Student: The target is a BON domain protein from Planctomycetaceae, possibly a single domain of it: MQKLQEPTLPNDFINRRIESSIHQIGYPQLKTIRCESNGSTLILRGELPSYYQMQLALKIAVKEPWIDQIDNHIRIVPNNLDQHPVY

The starting nanobody, numbered sequentially along its chain, is: QVQLQESGGGLVQAGGSLRLSCAASGNIEGILRMGWYRQAPGKERELVAGILFDGDIAYADSVKGRFTISRDNAKNTVYLQMNSLKPEDTAVYYCAVLSLDSTGGQRASLYWGQGTQVTVSS

Backbone model:
């Protein structure tokens, strides 16, 4: 993997930058999203209530030019309002 | 899986123009990002221009105002119009697609074209 080289920065710094961008989108559940990286692979984890919110997180991740692969481990878990009893 | 077919490279004098094309086939429903990268001799491959699945476009600072990326969704083809070319634009240009590997959205991987040489003479 020598085709793209980012400046020498700790992976934790880069992961926190991506996380911060995702968390700032404005949906509270997006703050559960965590990023890990291993070389050029970005791993996303967390729980979101909708596919729409997952796409917002993926949009941030796909902007990183050094990423060759994304492992998306985000689970879709509908929020409690969608599952409450019908009155 | 995505397959990419590039075309449009060549030799041009400084100040000239070229248009690169990259046609995608296969699992086009999973495409998240299409773009152009370049690699000059002795240098690392760098992003030139990208277009996201929602239509957002990004350019490297070195090409802003000179290069334009566009997409024809009906043909699943991305274009790079390169104007006002300079000798420092000389490189192998690669089409690259970040695409989901399978249905369900669990992994996205970068797929590369074979590259097309662009040479800008002084």
């Amino acid at each position: 993997m020598q085709k793209l080289q980012e400046p020498t920065l700790p992976n934790d710094f880069i992961n926190r930058r991506i996380e911060s961008s995702i968390h700032q989108i404005g949906y509270p559940q997006l703050k559960t999203i965590r990023c890990e990286s291993n070389g050029s692979t970005l791993i996303l984890r967390g729980e979101l209530p909708s596919y729409y919110q997952m796409q917002l997180a993926l949009k941030i991740a796909v902007k990183e030019p050094w990423i060759d692969q994304i492992d998306n481990h985000i689970r879709i878990v509908p929020n409690n309002l969608d599952q409450h009893p019908v009155y | 899986q995505v397959q990419l077919q590039e075309s449009g490279g060549g030799l041009v004098q400084a100040g000239g123009s070229l248009r690169l094309s990259c046609a995608a086939s296969g699992n086009i429903e999973g495409i998240l990002r299409m773009g152009w990268y370049r690699q000059a001799p002795g240098k690392e491959r760098e992003l030139v221009a990208g277009i996201l699945f929602d239509g957002d476009i990004a350019y490297a600072d070195s090409v802003k105002g000179r290069f334009t990326i566009s997409r024809d969704n009906a043909k699943n083809t991305v274009y790079l119009q390169m104007n006002s070319l300079k000798p420092e634009d000389t490189a192998v240009y690669y089409c690259a697609v970040l695409s989901l590997d399978s249905t369900g959205g669990q992994r996205a991987s970068l797929y590369w074209g074979q590259g097309t040489q662009v040479t800008v003479s002084s």

Tutor: All structures and binding effects here are inferred by computation, not observed in experiments.

Student: The first trial is Leu52Val + Gln106Asn + Ala108Leu. What do the original residues do?

Tutor: In the binder's CDR2, Leu52 rests against the target's Val62 and Lys63. In CDR3, Gln106 and Ala108 form backbone hydrogen bonds with the target's Asn72 and Ile70. The variant ranks about level, so the start remains the running best. Val52 keeps only Lys63, while Leu108 adds side-chain contact with Ile70. Both hydrogen bonds survive, probably because they need no particular side chain.

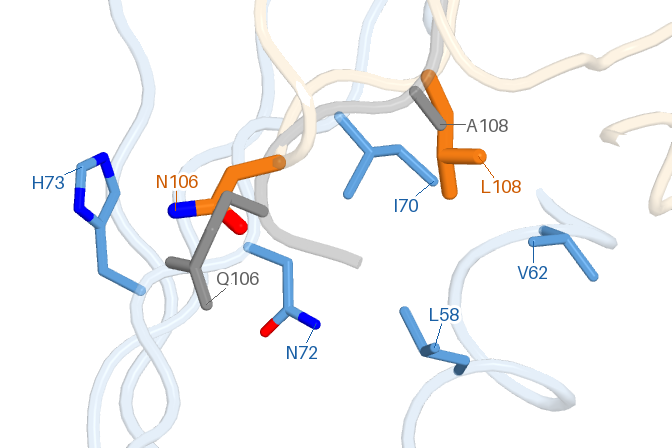
Gln106Asn and Ala108Leu near the target's Ile70 and Asn72, with old side chains gray, new ones orange and target residues blue. The close-ups each come from a single predicted structure, whose polar contacts are dashed; the text counts only contacts that most of the models share.

Student: What about Leu110Tyr?

Tutor: Leu110, in CDR3, lies against the target's Asp68 and bonds to it backbone to backbone. Computed binding drops sharply, and the replacement is discarded. No reliable bound arrangement emerges; the larger ring may not fit where the two backbones meet.

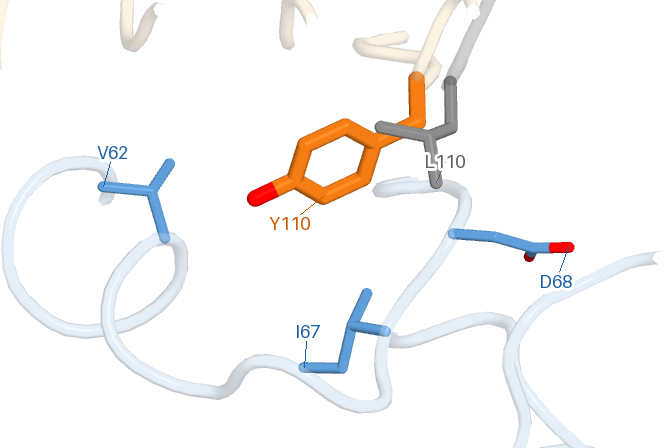
Leu110Tyr beside the target's Val62, Ile67 and Asp68.

Student: And Arg33Lys + Arg107Phe + Leu110Trp?

Tutor: Arg33, in CDR1, hydrogen-bonds to the backbone of the target's Val62 and Glu64. Arg107, in CDR3, touches the target's Gln69 and forms a salt bridge with Asp71, and Leu110 meets Asp68. This variant ranks far lower and is dropped. It has no trustworthy placement on the target. Lysine offers fewer hydrogen-bond donors, phenylalanine has no charge and tryptophan is bulky, so any of them could be responsible.

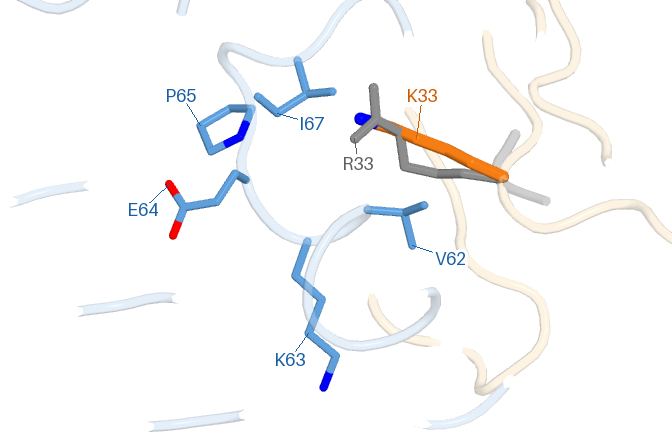
Arg33Lys near the target's Val62, Glu64 and Pro65.

Student: How does Ser99Ala fare?

Tutor: Ser99, in CDR3, has no consistent contact with the target. The replacement is predicted to strengthen binding and gives a new running best. Ala99 makes no steady contact either, but the binder's Phe53 gains the target's Val62, while its Leu47 loses Pro65. The effect may be indirect, through the shape of the loop.

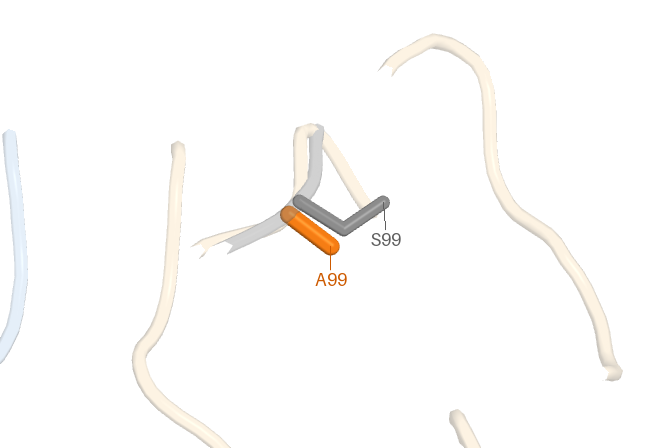
Ser99Ala, with no target residue close enough to draw.

Student: With Ala99 in place, what does Leu52Ile do?

Tutor: Leu52 now touches Lys59, Val62 and Lys63 on the target's helix. Computed binding goes up, so Ile52 is carried forward. It keeps Lys59 and Val62, and the binder's Asp56 gains a salt bridge with Lys63. Isoleucine is similarly hydrophobic but branches nearer the backbone, which may leave that lysine better placed to pair.

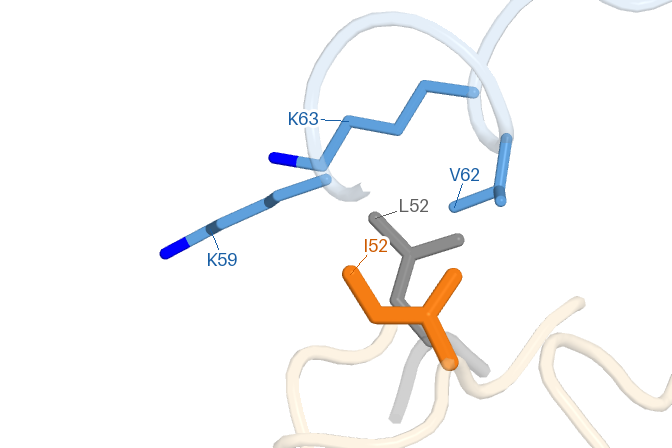
Leu52Ile with the target's Lys59, Val62 and Lys63.

Student: What happens with Leu32Val + Arg33Gln + Asp54Trp?

Tutor: Leu32, in CDR1, contacts the target's Val62, and Arg33 bonds to the backbone of Val62 and Glu64. Asp54, in CDR2, lies against the target's Lys59 in a salt bridge. The combination is predicted to weaken binding greatly and is set aside. The modelled complex becomes uncertain. Two shortened side chains and a lost negative charge are all plausible causes, and this trial cannot separate them.

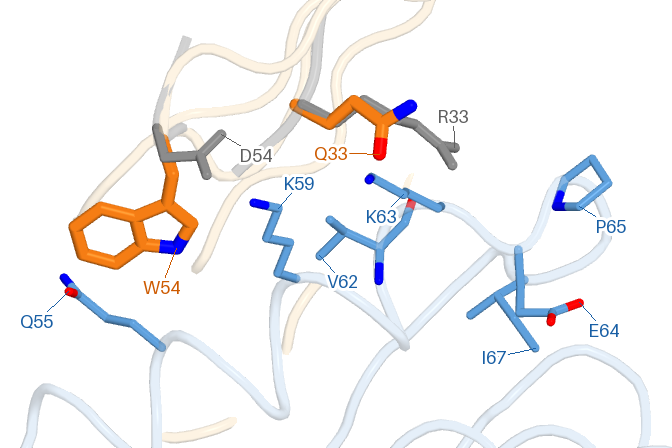
Arg33Gln and Asp54Trp, laid onto the earlier design's pose, near the target's Lys59, Val62 and Glu64.

Student: What does Phe53Val change?

Tutor: Phe53, in CDR2, spreads across the target's Gln55, Leu58, Lys59 and Val62. With valine the design ranks much lower, so phenylalanine stays. Val53 has no lasting contact with the target. It is hydrophobic too, but apparently too short to reach the helix face that the ring covers.

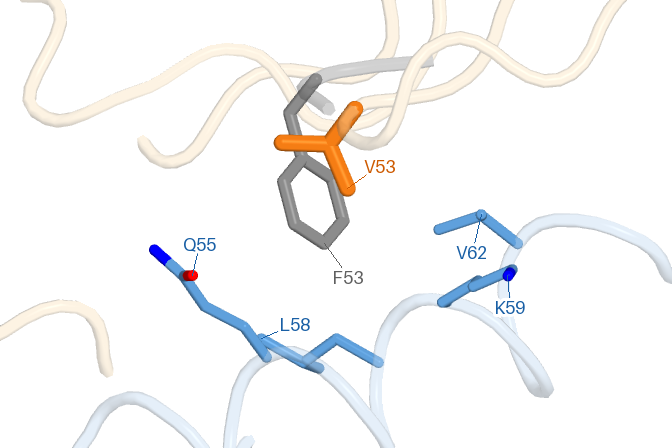
Phe53Val opposite the target's Gln55, Leu58, Lys59 and Val62.

Student: And Leu32Met?

Tutor: Leu32 sits against the target's Val62. Computed binding is essentially unchanged, and the running best stands. Met32 reaches the target's Leu58 as well as Val62. The longer nonpolar chain seems tolerated on this hydrophobic patch, but an added contact need not bring a gain.

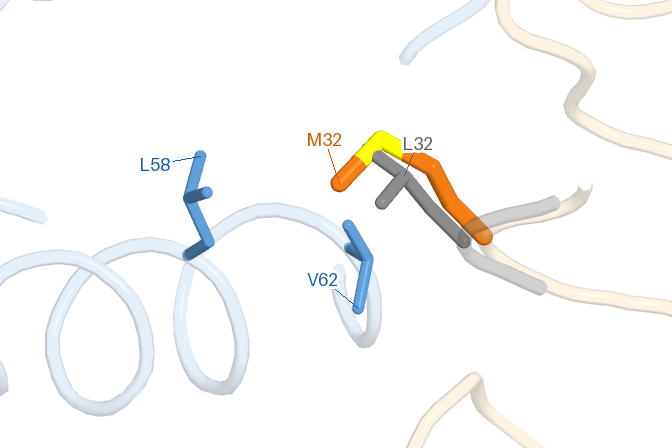
Leu32Met with the target's Leu58 and Val62.

Student: What about Ala108Leu on its own?

Tutor: Ala108 holds the target's Ile70 through a backbone hydrogen bond. Computed binding falls steeply, and the replacement is not kept. Leu108 preserves the bond and adds contact with Ile70, while the binder's Phe53 loses the target's Leu58. The added bulk might shift the binder, though these contacts hardly explain so large a drop.

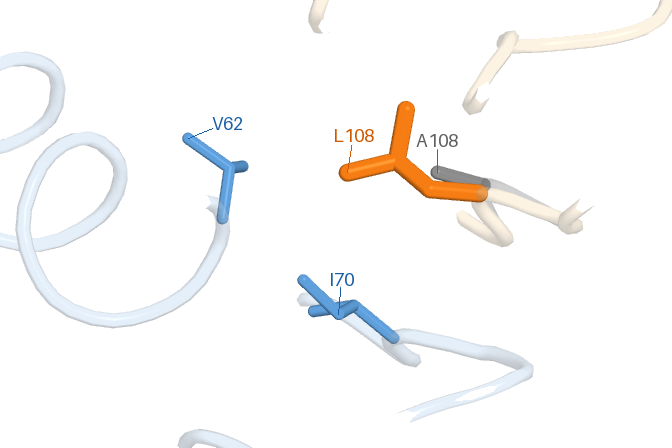
Ala108Leu near the target's Val62 and Ile70.

Student: How does the binder's Ala58Leu do?

Tutor: Ala58, in CDR2, has no regular partner on the target. The variant ranks higher and becomes the running best. The binder's new Leu58 reaches the target's Lys63. Lysine has a long hydrocarbon stem beneath its charged tip, which probably offers leucine a surface that alanine cannot reach.

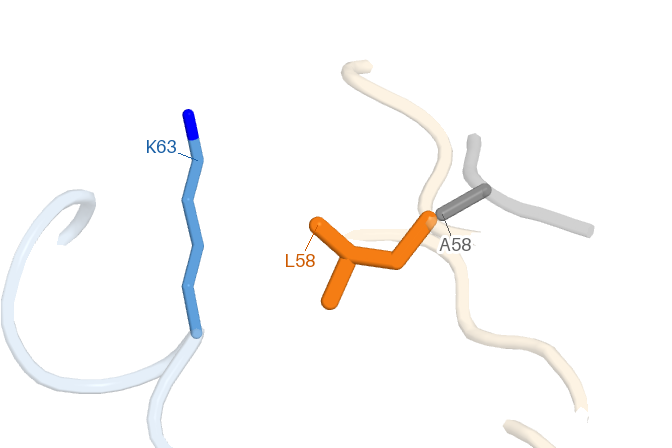
The binder's Ala58Leu beside the target's Lys63.

Student: And Ala108Leu on this new background?

Tutor: Ala108 still has its backbone bond to the target's Ile70. The replacement is predicted to weaken binding, less severely than before, and alanine stays. Again Leu108 keeps the bond and touches Ile70, and again the binder's Phe53 parts from the target's Leu58. Extra packing on the strand may come at a cost on the helix.

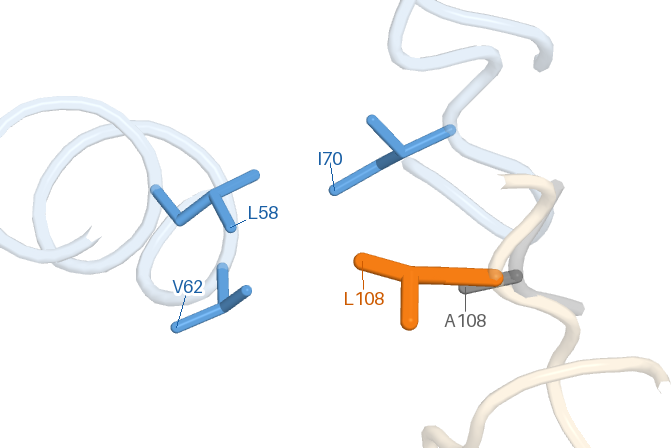
Ala108Leu with the target's Leu58, Val62 and Ile70.

Student: What does Leu32Tyr do?

Tutor: Leu32's partner is still the target's Val62. The variant ranks about the same, leaving the running best as it is. Tyr32 spans the target's Leu58, Val62 and Ile70, and the binder's framework Trp112 picks up the target's Leu4. There appears to be room for a ring here, though wider contact alone brings no computed advantage.

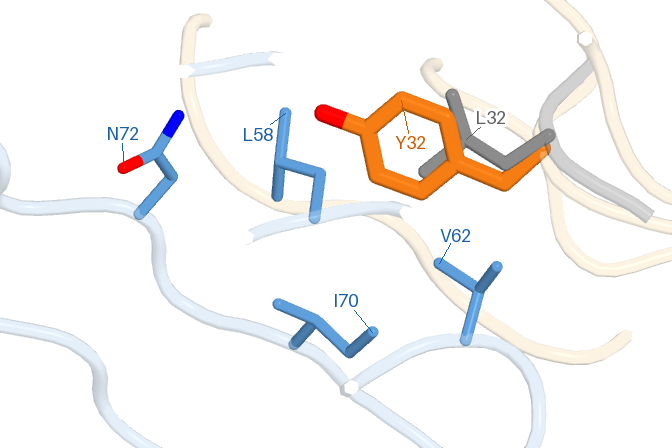
Leu32Tyr near the target's Leu58, Val62 and Ile70.

Student: How about Ile52Lys?

Tutor: In the running best, Ile52 nestles against the target's Lys59, Val62 and Lys63. The design ranks far lower with lysine, so isoleucine is retained. No dependable binding arrangement is predicted. A positive charge between two target lysines is likely to be repelled, and it suits the nonpolar Val62 poorly.

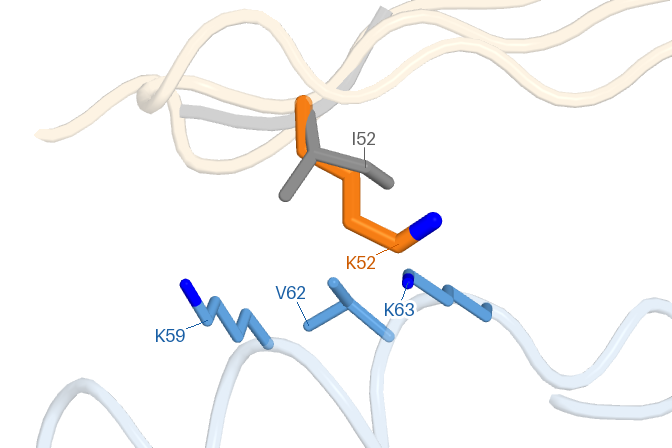
Ile52Lys, laid onto the earlier design's pose, with the target's Lys59, Val62 and Lys63.

Student: What comes of Leu32Tyr + Ser102Glu + Ala108Leu?

Tutor: Leu32 touches the target's Val62, Ala108 bonds to Ile70's backbone, and Ser102, in CDR3, has no steady contact. Computed binding goes up, and all three enter the running best. Tyr32 now hydrogen-bonds to the target's Gln55 and lies against Gln55, Leu58 and Val62. Leu108 keeps the backbone bond and adds packing on Ile70, while Glu102 finds no consistent partner. Elsewhere, the binder's Tyr37 and Leu110 gain the target's Leu4, and its Asp56 settles against Lys63. The binder's Phe53 loses the target's Leu58, and its Ser109 loses a hydrogen bond to Gln69.

Student: Why would that differ from the single replacements?

Tutor: Perhaps Tyr32 covers the part of the helix that Phe53 gives up, offsetting the cost of Leu108. But Glu102 arrives with them and is never tried alone, so the gain can only be assigned to the group.

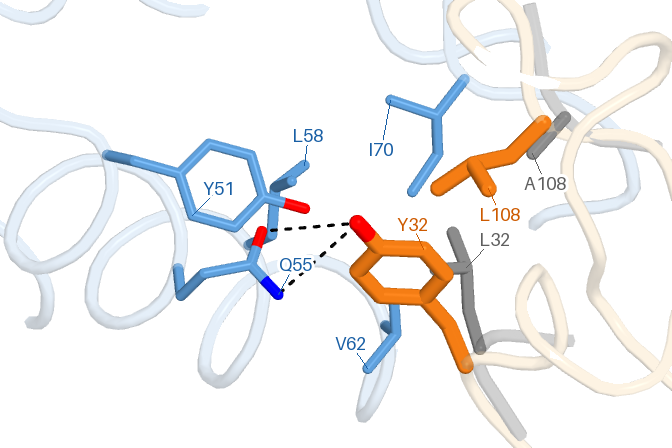
Leu32Tyr and Ala108Leu with the target's Gln55, Leu58, Val62 and Ile70.

Student: And Ser109Val?

Tutor: Ser109, in CDR3, only grazes the target's Asp68 and Gln69. Computed binding holds about steady, and serine stays. Val109 is just as marginal, which may explain the tolerance. The binder's Arg107 loses its salt bridge with the target's Asp71, suggesting that this pair is not essential.

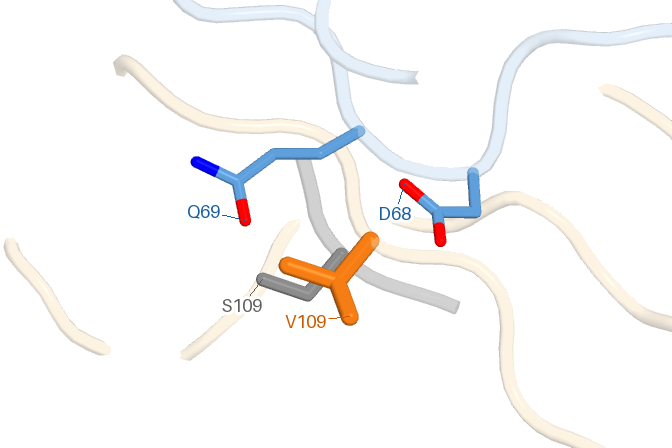
Ser109Val beside the target's Asp68 and Gln69.

Student: What about Ile57Thr?

Tutor: Ile57, in CDR2, makes no stable contact with the target. The ranking hardly moves, and the replacement is not adopted. Thr57 also lacks a partner, probably why its polarity matters little. The binder's Arg45 and Gln106 gain packing on the target's Gln2 and Asn72 respectively, while its Asp56 loses packing on Lys63.

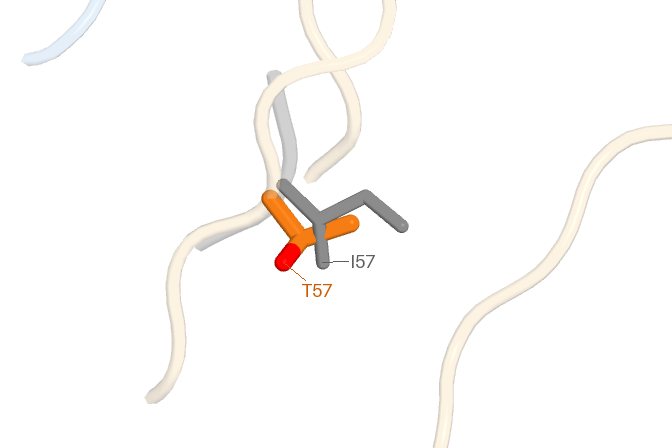
Ile57Thr, with no target residue near enough to show.

Student: Which design is best overall?

Tutor: The one carrying Leu32Tyr + Leu52Ile + Ala58Leu + Ser99Ala + Ser102Glu + Ala108Leu. It ranks far higher than the start, and its interface is predicted with confidence.

Its sequence is: QVQLQESGGGLVQAGGSLRLSCAASGNIEGIYRMGWYRQAPGKERELVAGIIFDGDILYADSVKGRFTISRDNAKNTVYLQMNSLKPEDTAVYYCAVLALDETGGQRLSLYWGQGTQVTVSS

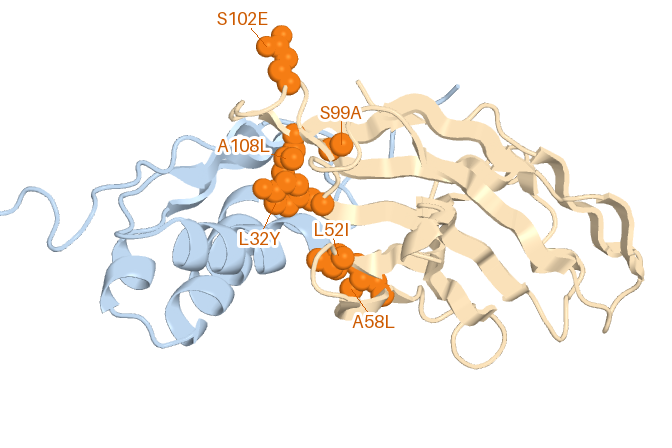
The whole final complex, with the target pale blue, the binder pale orange and side chains that differ from the start as orange spheres.

Student: So what does this target want from a binder?

Tutor: On the target's helix from Gln55 to Lys63, the predictions favor hydrophobic cover with negative charges alongside. That means isoleucine at binder position 52, a large ring at 53 and leucine at 58, with Asp54 and Asp56 pairing with the target's Lys59 and Lys63. Binder position 32 accepts leucine, methionine or tyrosine. Arg33 bonds to the target's backbone at the helix end, though its contribution is never isolated.

Along the target's Asp68, Ile70 and Asn72, the predictions favor backbone pairing with binder positions 110, 108 and 106, keeping leucine at 110. Alanine is preferred to serine at 99, away from direct contact. Framework residues, including Tyr37, Arg45 and Trp112, complete the modelled interface around the target's Leu4.

The predictions argue against a positive charge at binder position 52, a small side chain at 53 and an aromatic ring at 110. They also disfavor leucine at 108 as a lone replacement: it features in an improvement only together with Tyr32 and Glu102.